# A minibinder against 3-hydroxyacyl-[acyl-carrier-protein] dehydratase

Target sequence: MSQDFRQLIPHRPPMLLVDDVLQWGPERIEARRTVRAGDPFVEYGELSDPALIECLAQTIAAGDAQHAREKGGRVVKGFLTGLTNLKFHARAKVGETIELEADCLRRMEGMGLFKAVARVGQRVLAEGTFKLYVDIDYSQSTSR

Starting binder: DRKIEFTSSFELLPDGSKVYTMLYKEDDRWFLIVHVIRPDGSSIFKKLEIPDPRGRTIDVEVGDRDVTVTL

Predicted starting complex, target first:
């Protein structure tokens, strides 16, 4: 039975900033976002930097939710607790599709450390190291 | 060299509501987004410009029909 990634993360429009998840796992996630006119963070035809960070954060959240599900749990609380080595190189314009990639560097005690990159084709938009903390509820296990 | 301060969070409340927050600084202005999705599918979306929150507690209270933000 296939599952929509929207069942794993709580975000909904207008704050759902991931359109598709192409590769799905706790160690590596690949997702996409097409920038549209009328999106809440589009100004002067470009997606703003805060929204780009959130695109990457939601990509990572999908990986965390998948990791929790594989262990029979559910993420009930999550925080982006750190951003380091954050670099912005360019912005995406309306009509462009952002490729969102995140790799897990380390997990321990509810904390996860990820290297994340956003790009349009060969043009890198942003990169950085993201630290997330998650609280996982195991009381409602749905093991198959 | 663009300067941004950013955090975001999510919480599942006991009543099944989902609360999403996004807090960021842009050009010396602070913004808080709160998005609440209730079990019946209804939602509340707020984007607020707020005073500098550093050194303060931000309380987000989710009511039956609205959301209250207190600094």
């Amino acid at each position: 039975m296939s599952q929509d990634f929207r069942q794993l993360i709580p975000h909904r429009p207008p704050m759902l900033l991931v359109d598709d998840v192409l590769q799905w796992g706790p160690e590596r996630i690949e997702a996409r976002r097409t920038v549209r006119a009328g999106d809440p963070f589009v100004e002067y035809g470009e997606l703003s930097d805060p929204a780009l960070i959130e695109c990457l954060a939601q990509t990572i959240a999908a990986g965390d939710a998948q990791h929790a599900r594989e262990k029979g749990g559910r993420v009930v609380k999550g925080f982006l607790t750190g951003l380091t080595n954050l670099k912005f190189h360019a912005r995406a314009k309306v009509g462009e599709t952002i490729e969102l990639e995140a790799d897990c560097l380390r997990r321990m005690e509810g904390m996860g450390l990820f290297k994340a990159v956003a790009r349009v084709g060969q043009r890198v938009l942003a990169e950085g190291t993201f630290k997330l903390y998650v609280d996982i509820d195991y009381s409602q296990s749905t093991s198959r | 060299d663009r300067k941004i301060e950013f955090t975001s969070s999510f919480e599942l409340l006991p009543d099944g509501s989902k609360v999403y927050t996004m807090l960021y600084k842009e050009d010396d202005r602070w913004f808080l987004i709160v998005h609440v999705i209730r079990p019946d599918g209804s939602s509340i979306f707020k984007k607020l410009e707020i005073p500098d929150p550093r050194g303060r507690t931000i309380d987000v209270e989710v009511g039956d029909r609205d959301v209250t933000v207190t600094l």

All structures here were computed, and each effect came from comparing predictions rather than measurements.

## The first strand and its neighbours

Think of the first mutant, with tyrosine in place of the binder's Phe6 and isoleucine in place of Lys18, as a predicted downgrade to binding. Tyr6 kept the old ring's contacts and added a hydrogen bond to target Glu54, while Ile18 still met target Pro10 without putting a positive charge near target Arg12. These seemingly helpful shifts did not explain the result, although binder Met22 lost contact with target Glu54. The starting design remained the template, the best design so far.

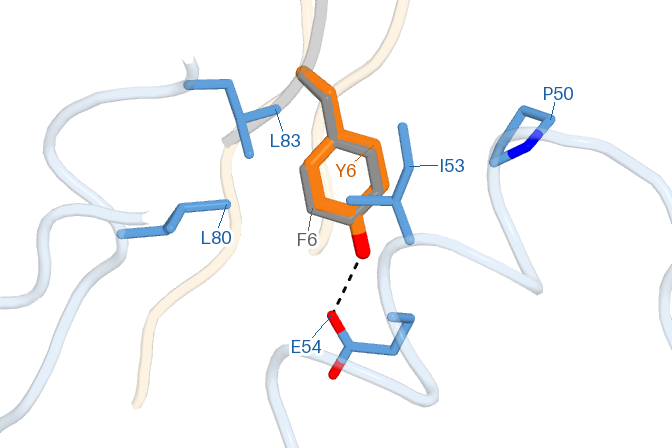
Tyrosine (orange, new) in place of Phe6 (gray, old), with target Pro50, Ile53, Glu54, Leu80 and Leu83 in blue. Dashes in these pictures mark polar contacts in a single prediction; only those that persist from model to model count as bonds in the text.

The mutant with aspartate in place of Glu11, histidine in place of Lys18 and isoleucine in place of Met22 showed a loss in predicted affinity. Asp11 preserved the salt bridge to target Lys77, and His18 stayed against target Pro10. Ile22, however, no longer reached target Phe41 or Pro50, making its shorter, branched side chain a plausible but unproven cause.

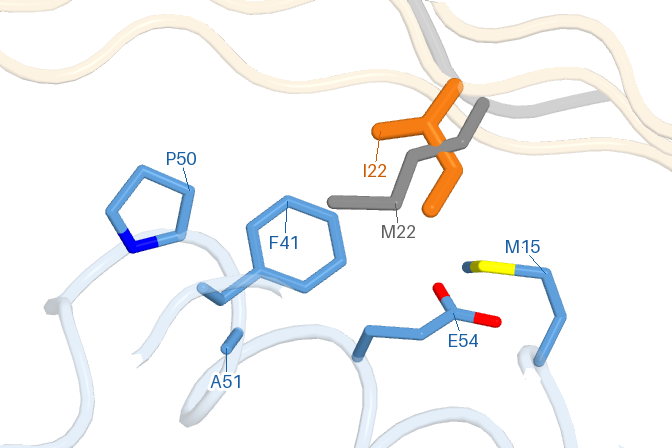
Isoleucine in place of Met22, with target Met15, Phe41, Pro50 and Glu54.

With glycine in place of Arg2 and isoleucine in place of Thr7, modelled binding was weaker than for the template. Glycine gave up the salt bridge to target Asp49, and isoleucine lacked a hydroxyl to hydrogen-bond with the backbone of target Leu80. Either loss could have mattered.

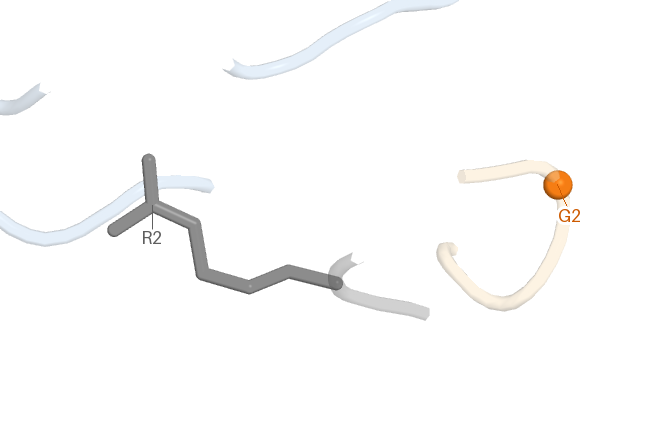
Glycine in place of Arg2, with the old binder laid onto the new pose and no target residue near enough to draw.

Glutamate in place of Arg2, tyrosine in place of Ile4 and tryptophan in place of Ser8 honestly looked like a large step backward in the prediction. The binder could not be placed reliably, so only its old contacts offered clues. Glutamate may have repelled target Asp49, tyrosine may have crowded target Pro50 and Ile53, and tryptophan replaced a small hydrogen-bond partner of target Glu54.

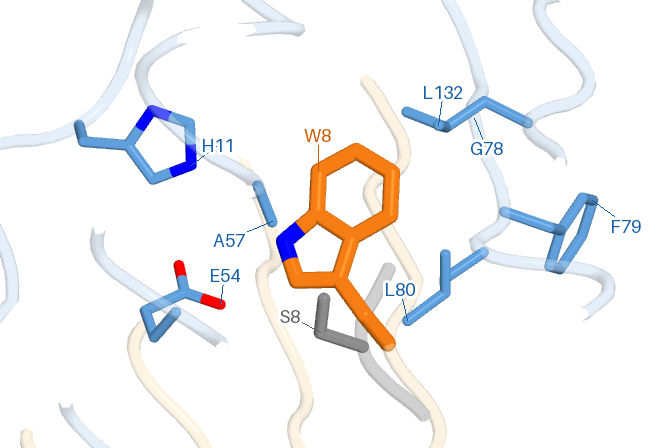
Tryptophan in place of Ser8, with target His11, Glu54, Ala57 and Leu80.

## The sheet face over target Met15 and its rim

Grafting proline onto the template in place of Tyr20 improved its predicted grip. Proline kept the contacts with target His11 and Met15 but gave up those with target Glu54, including a hydrogen bond. Binder Met22 now reached target Met15, and binder Ile4 reached target Leu86. Proline usually suits strands poorly, but removing the bulky ring may have let the surfaces settle together. This mutant became the template.

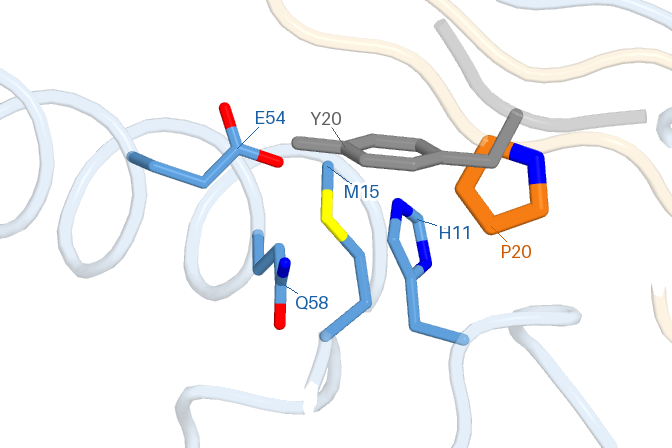
Proline in place of Tyr20, with target His11, Met15, Glu54 and Gln58.

Think of lysine in place of Phe10, arginine in place of Tyr24 and valine in place of Phe45 as a severe downgrade to computed binding. No dependable pose emerged. The binder had lost aromatic rings that lay against target Pro10 and Val75, Pro50, and Pro14, respectively. Charged or smaller side chains probably suited these nonpolar patches poorly.

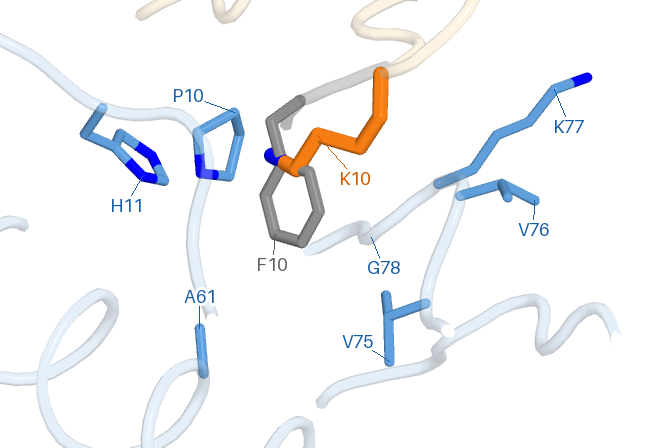
Lysine in place of Phe10, laid onto the template's pose, with target Pro10, His11, Val75 and Lys77.

The mutant with tryptophan in place of Arg2, leucine in place of Ser8 and phenylalanine in place of Pro20 showed a large loss in predicted affinity. Its position on the target was uncertain. Tryptophan could not supply the salt bridge to target Asp49, nor leucine the hydrogen bond to target Glu54, and phenylalanine returned bulk to position 20. Their separate effects were unknown.

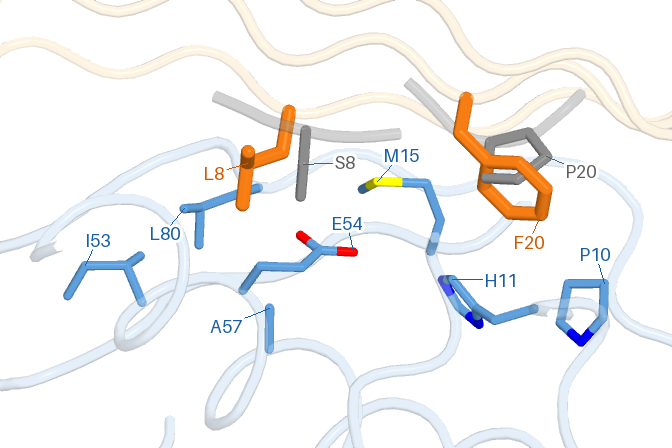
Leucine in place of Ser8 and phenylalanine in place of Pro20, with target His11, Met15, Glu54 and Leu80.

With glutamine in place of Glu26 and arginine in place of Glu61, predicted binding was stronger than for the template. Glu26 had sat near target Glu43, so the neutral amide plausibly relieved charge repulsion. Arg61 made no lasting target contact, though an indirect contribution remained possible. Binder Phe10 also gained contact with target Ala61. Both changes were carried forward.

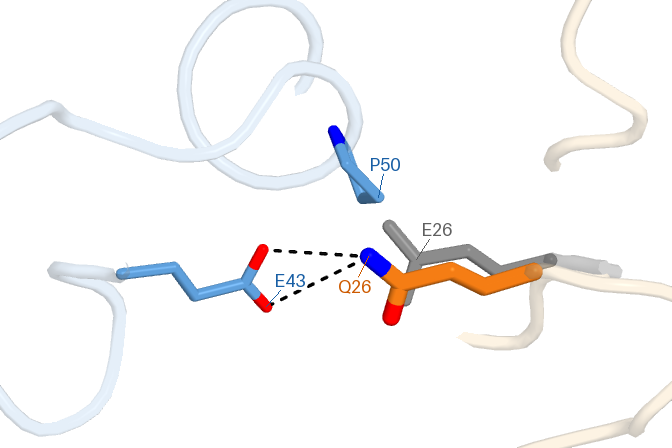
Glutamine in place of Glu26, with target Glu43 and Pro50.

Valine in place of Phe10 with glutamine in place of Phe45 looked like a step backward for modelled binding. Val10 kept the backbone hydrogen bond to target Gly78 but fell short of target Ala61, Val75 and Lys77. Gln45 touched target Pro14 but lost Met15, Pro40 and Phe41. Reduced nonpolar burial was a likely cost, and binder Arg2 also lost its salt bridge.

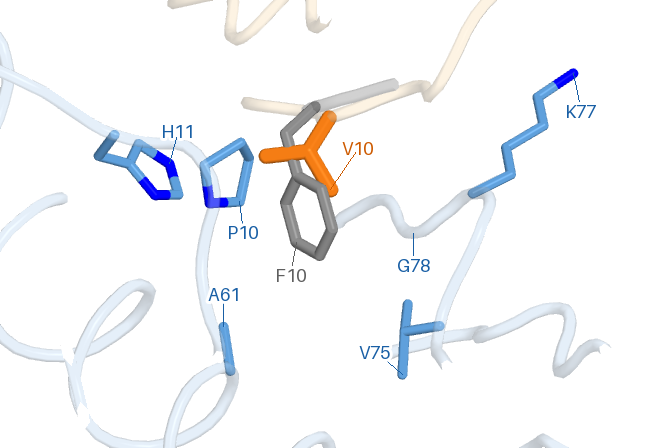
Valine in place of Phe10, with target Pro10, His11, Ala61, Val75, Lys77 and Gly78.

Grafting in phenylalanine in place of Met22 and leucine in place of His35 greatly loosened the template's predicted grip, leaving no trustworthy pose. Flexible Met22 had fitted among target Met15, Phe41, Pro50 and Glu54, where a rigid ring may have been awkward. Losing the fit of His35 against target Arg12 and Met15 could also have hurt.

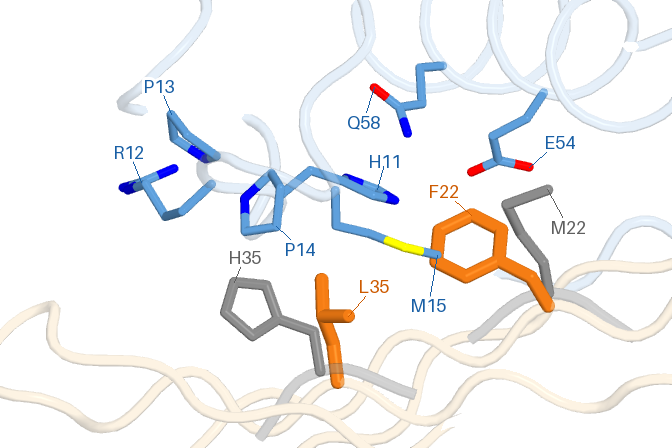
Phenylalanine in place of Met22 and leucine in place of His35, laid onto the template's pose, with target Arg12, Met15 and Glu54.

## Around target Val76 and the Pro10 to Met15 loop

Think of isoleucine in place of Leu12 as a neutral change for predicted binding. Both residues rested on target Val76 and shared a backbone hydrogen bond with it, which requires no particular side chain. The salt bridge from binder Glu11 to target Lys77 disappeared at no evident cost. The template kept Leu12.

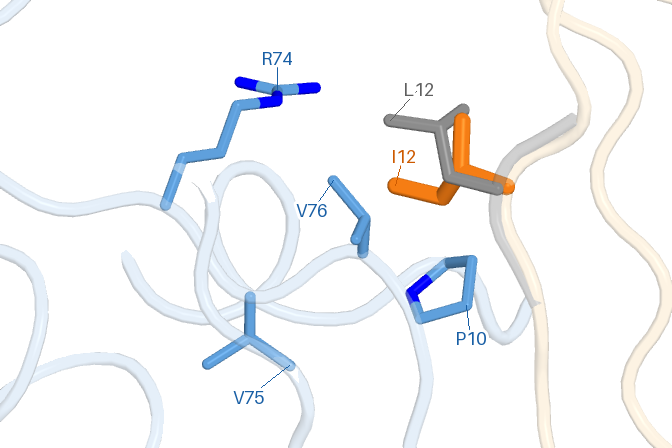
Isoleucine in place of Leu12, with target Pro10, Arg74, Val75 and Val76.

The mutant with tryptophan in place of Pro20 and aspartate in place of His35 showed a steep loss in computed affinity. Trp20 added hydrogen bonds to target His11 and Glu54, but Asp35 only grazed target Arg12 and Met15, and binder Phe10 lost target His11 and Ala61. The large ring may have disturbed nearby packing, or the short carboxylate may have covered the target loop poorly.

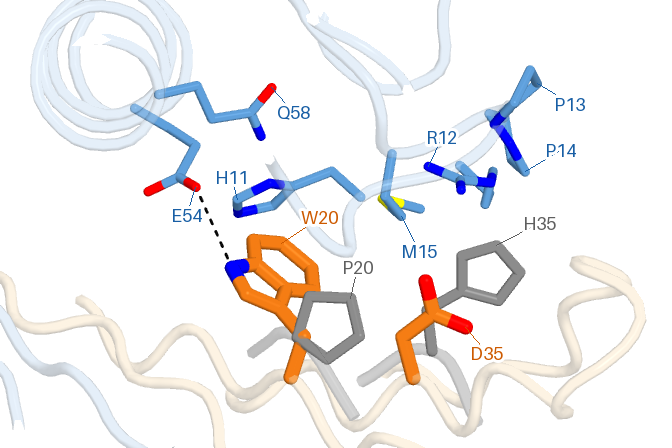
Tryptophan in place of Pro20 and aspartate in place of His35, with target His11, Arg12, Met15 and Glu54.

With valine in place of Ile37, expected binding was about the same as for the template. Valine still lay against target Arg12, suggesting that isoleucine's extra carbon added little. The change was not kept.

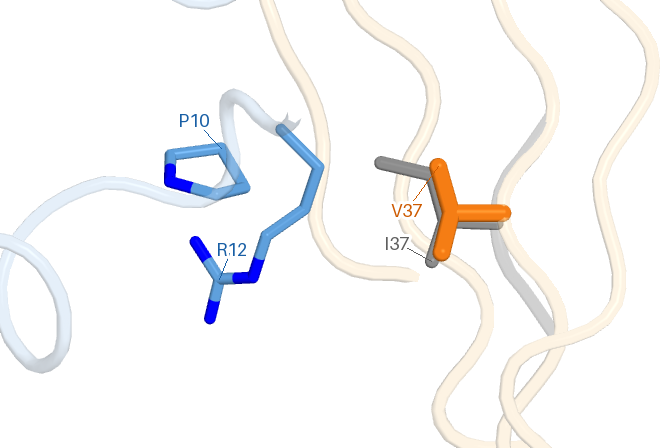
Valine in place of Ile37, with target Pro10 and Arg12.

## Binder loops and the flanks of the sheet

Honestly, glycine in place of Asp28 looked like a wash in the prediction. Neither residue at this loop position touched the target consistently, and the template stayed as it was.

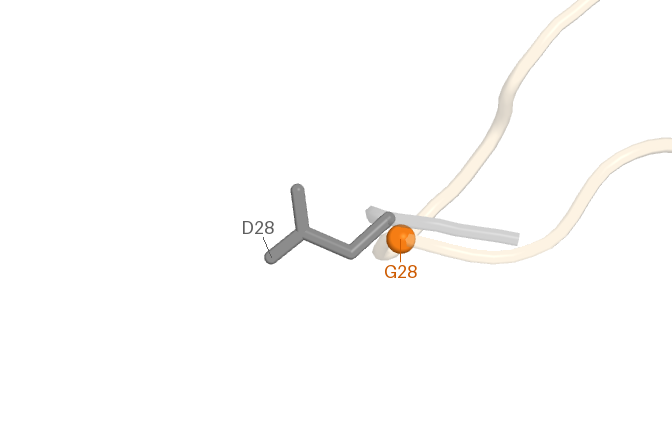
Glycine in place of Asp28, with no target residue near enough to draw.

Giving the template tyrosine in place of Arg2 and leucine in place of Phe10 sharply loosened its modelled grip. The binder shifted, and neither new residue held on to the target. Gone were the salt bridge to target Asp49 and the backbone hydrogen bonds to target Gly78 and Val76. One or both original residues probably helped anchor the first strand.

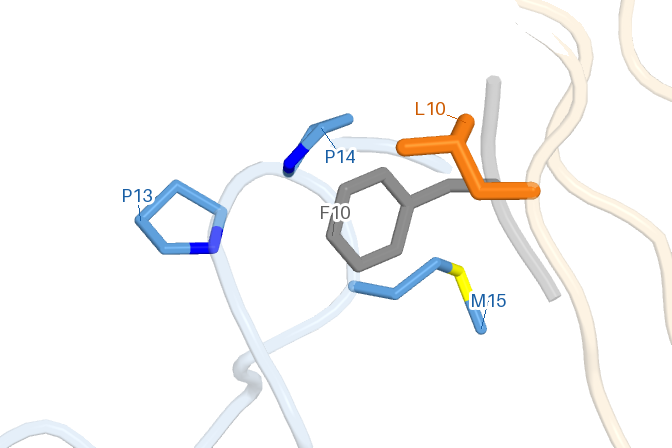
Leucine in place of Phe10, with the old binder laid onto the new pose, and target Pro13, Pro14 and Met15.

Think of aspartate in place of Ser9 and isoleucine in place of Met22 as a major downgrade to predicted binding. Asp9 still met target Phe79, but set a charge against its nonpolar ring. Ile22 lost target Met15, Phe41 and Pro50. This echoed the earlier Ile22 mutant and suggested that methionine's reach mattered, though neither mutant isolated it.

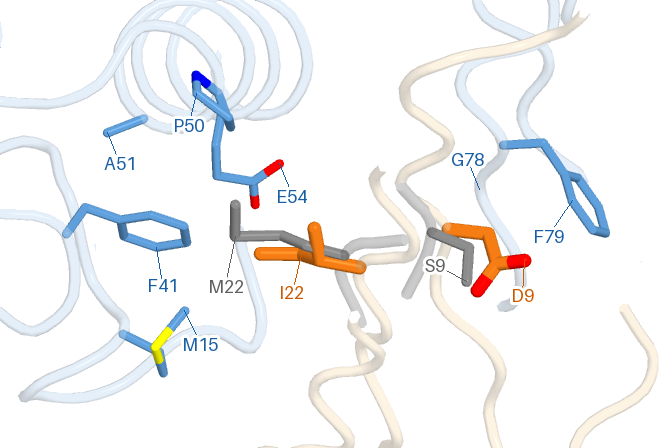
Isoleucine in place of Met22 and aspartate in place of Ser9, with target Met15, Phe41, Pro50, Glu54 and Phe79.

The mutant with isoleucine in place of Leu12, valine in place of Ser17 and aspartate in place of Ser43 showed essentially no change in predicted affinity. Ile12 held target Val76 and added target Pro10, Val17 stayed off the interface, and Asp43 just brushed target Pro13. The template was unchanged.

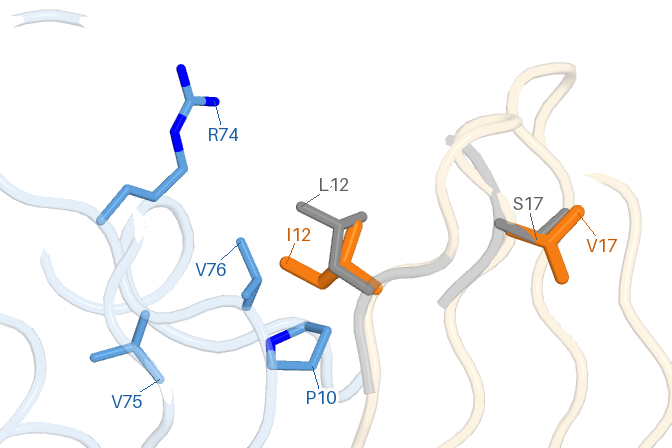
Isoleucine in place of Leu12 and valine in place of Ser17, with target Pro10, Arg74, Val75 and Val76.

With threonine in place of Phe31, aspartate in place of Ser43 and threonine in place of Leu71, computed binding was stronger than for the template. None of the old residues had engaged the target steadily. Asp43 skimmed target Pro13 and Thr71 skimmed target Phe79, while binder Gln26 gained target Pro50 and binder Phe45 lost target Met15. These small shifts did not clearly explain the gain. All three changes entered the template.

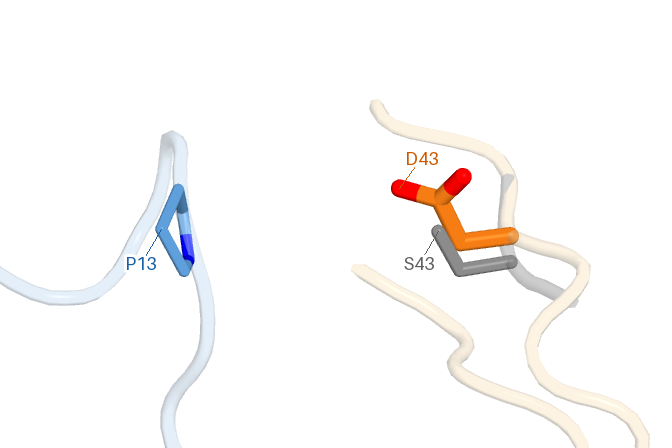
Aspartate in place of Ser43, with target Pro13.

Valine in place of Ile37 with leucine in place of Phe45 looked like a wash for predicted binding. Val37 kept target Arg12, and Leu45 traded target Pro14 and Phe41 for Met15, so one nonpolar fit apparently substituted for another. Neither change was kept.

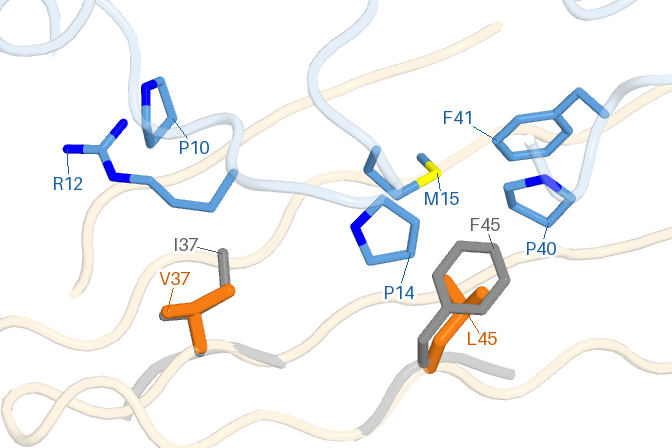
Leucine in place of Phe45 and valine in place of Ile37, with target Arg12, Pro14, Met15 and Phe41.

## The whole interface

The best design carried Pro20, Gln26, Thr31, Asp43, Arg61 and Thr71. It was predicted to bind far better than the starting binder, and its interface was modelled with confidence.

Final binder: DRKIEFTSSFELLPDGSKVPTMLYKQDDRWTLIVHVIRPDGSDIFKKLEIPDPRGRTIDVRVGDRDVTVTT

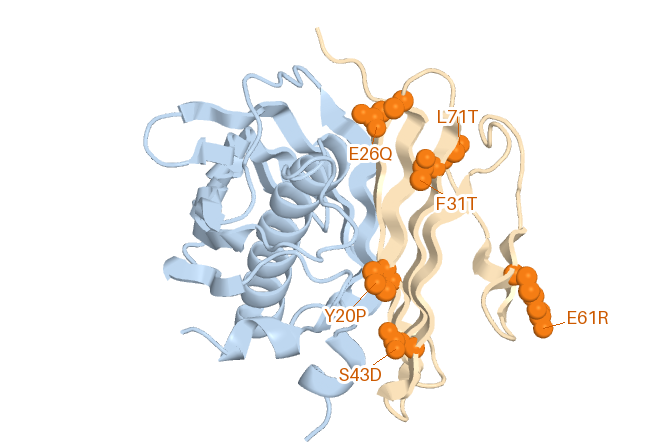
The final complex, with the target pale blue, the binder pale orange and side chains that differ from the start as orange spheres.

The predictions favored a first strand paired through the backbones of binder Ser8, Phe10 and Leu12 with target Leu80, Gly78 and Val76. Along this stretch, the best design kept nonpolar Ile4 and Phe6 against target Pro50 and Ile53, a small hydroxyl at position 8 for target Glu54, and a broad aromatic ring at position 10. Binder Arg2 paired with target Asp49, and binder Thr7 bonded to the target backbone.

Across the binder's sheet, they favored compact proline at position 20, long, flexible methionine at 22, histidine at 35 and probably a neutral residue at 26, near target Glu43. Binder positions 12, 37 and 45 tolerated modest nonpolar swaps.

The predictions argued against bulky rings at binder position 20. They also disfavored mutants that enlarged Ser8, put a charge at position 9 or replaced Arg2, Phe10, Met22 or His35, although those changes were only seen in combinations. Extra hydrogen bonds to target Glu54 did not appear worth any sacrifice in close packing.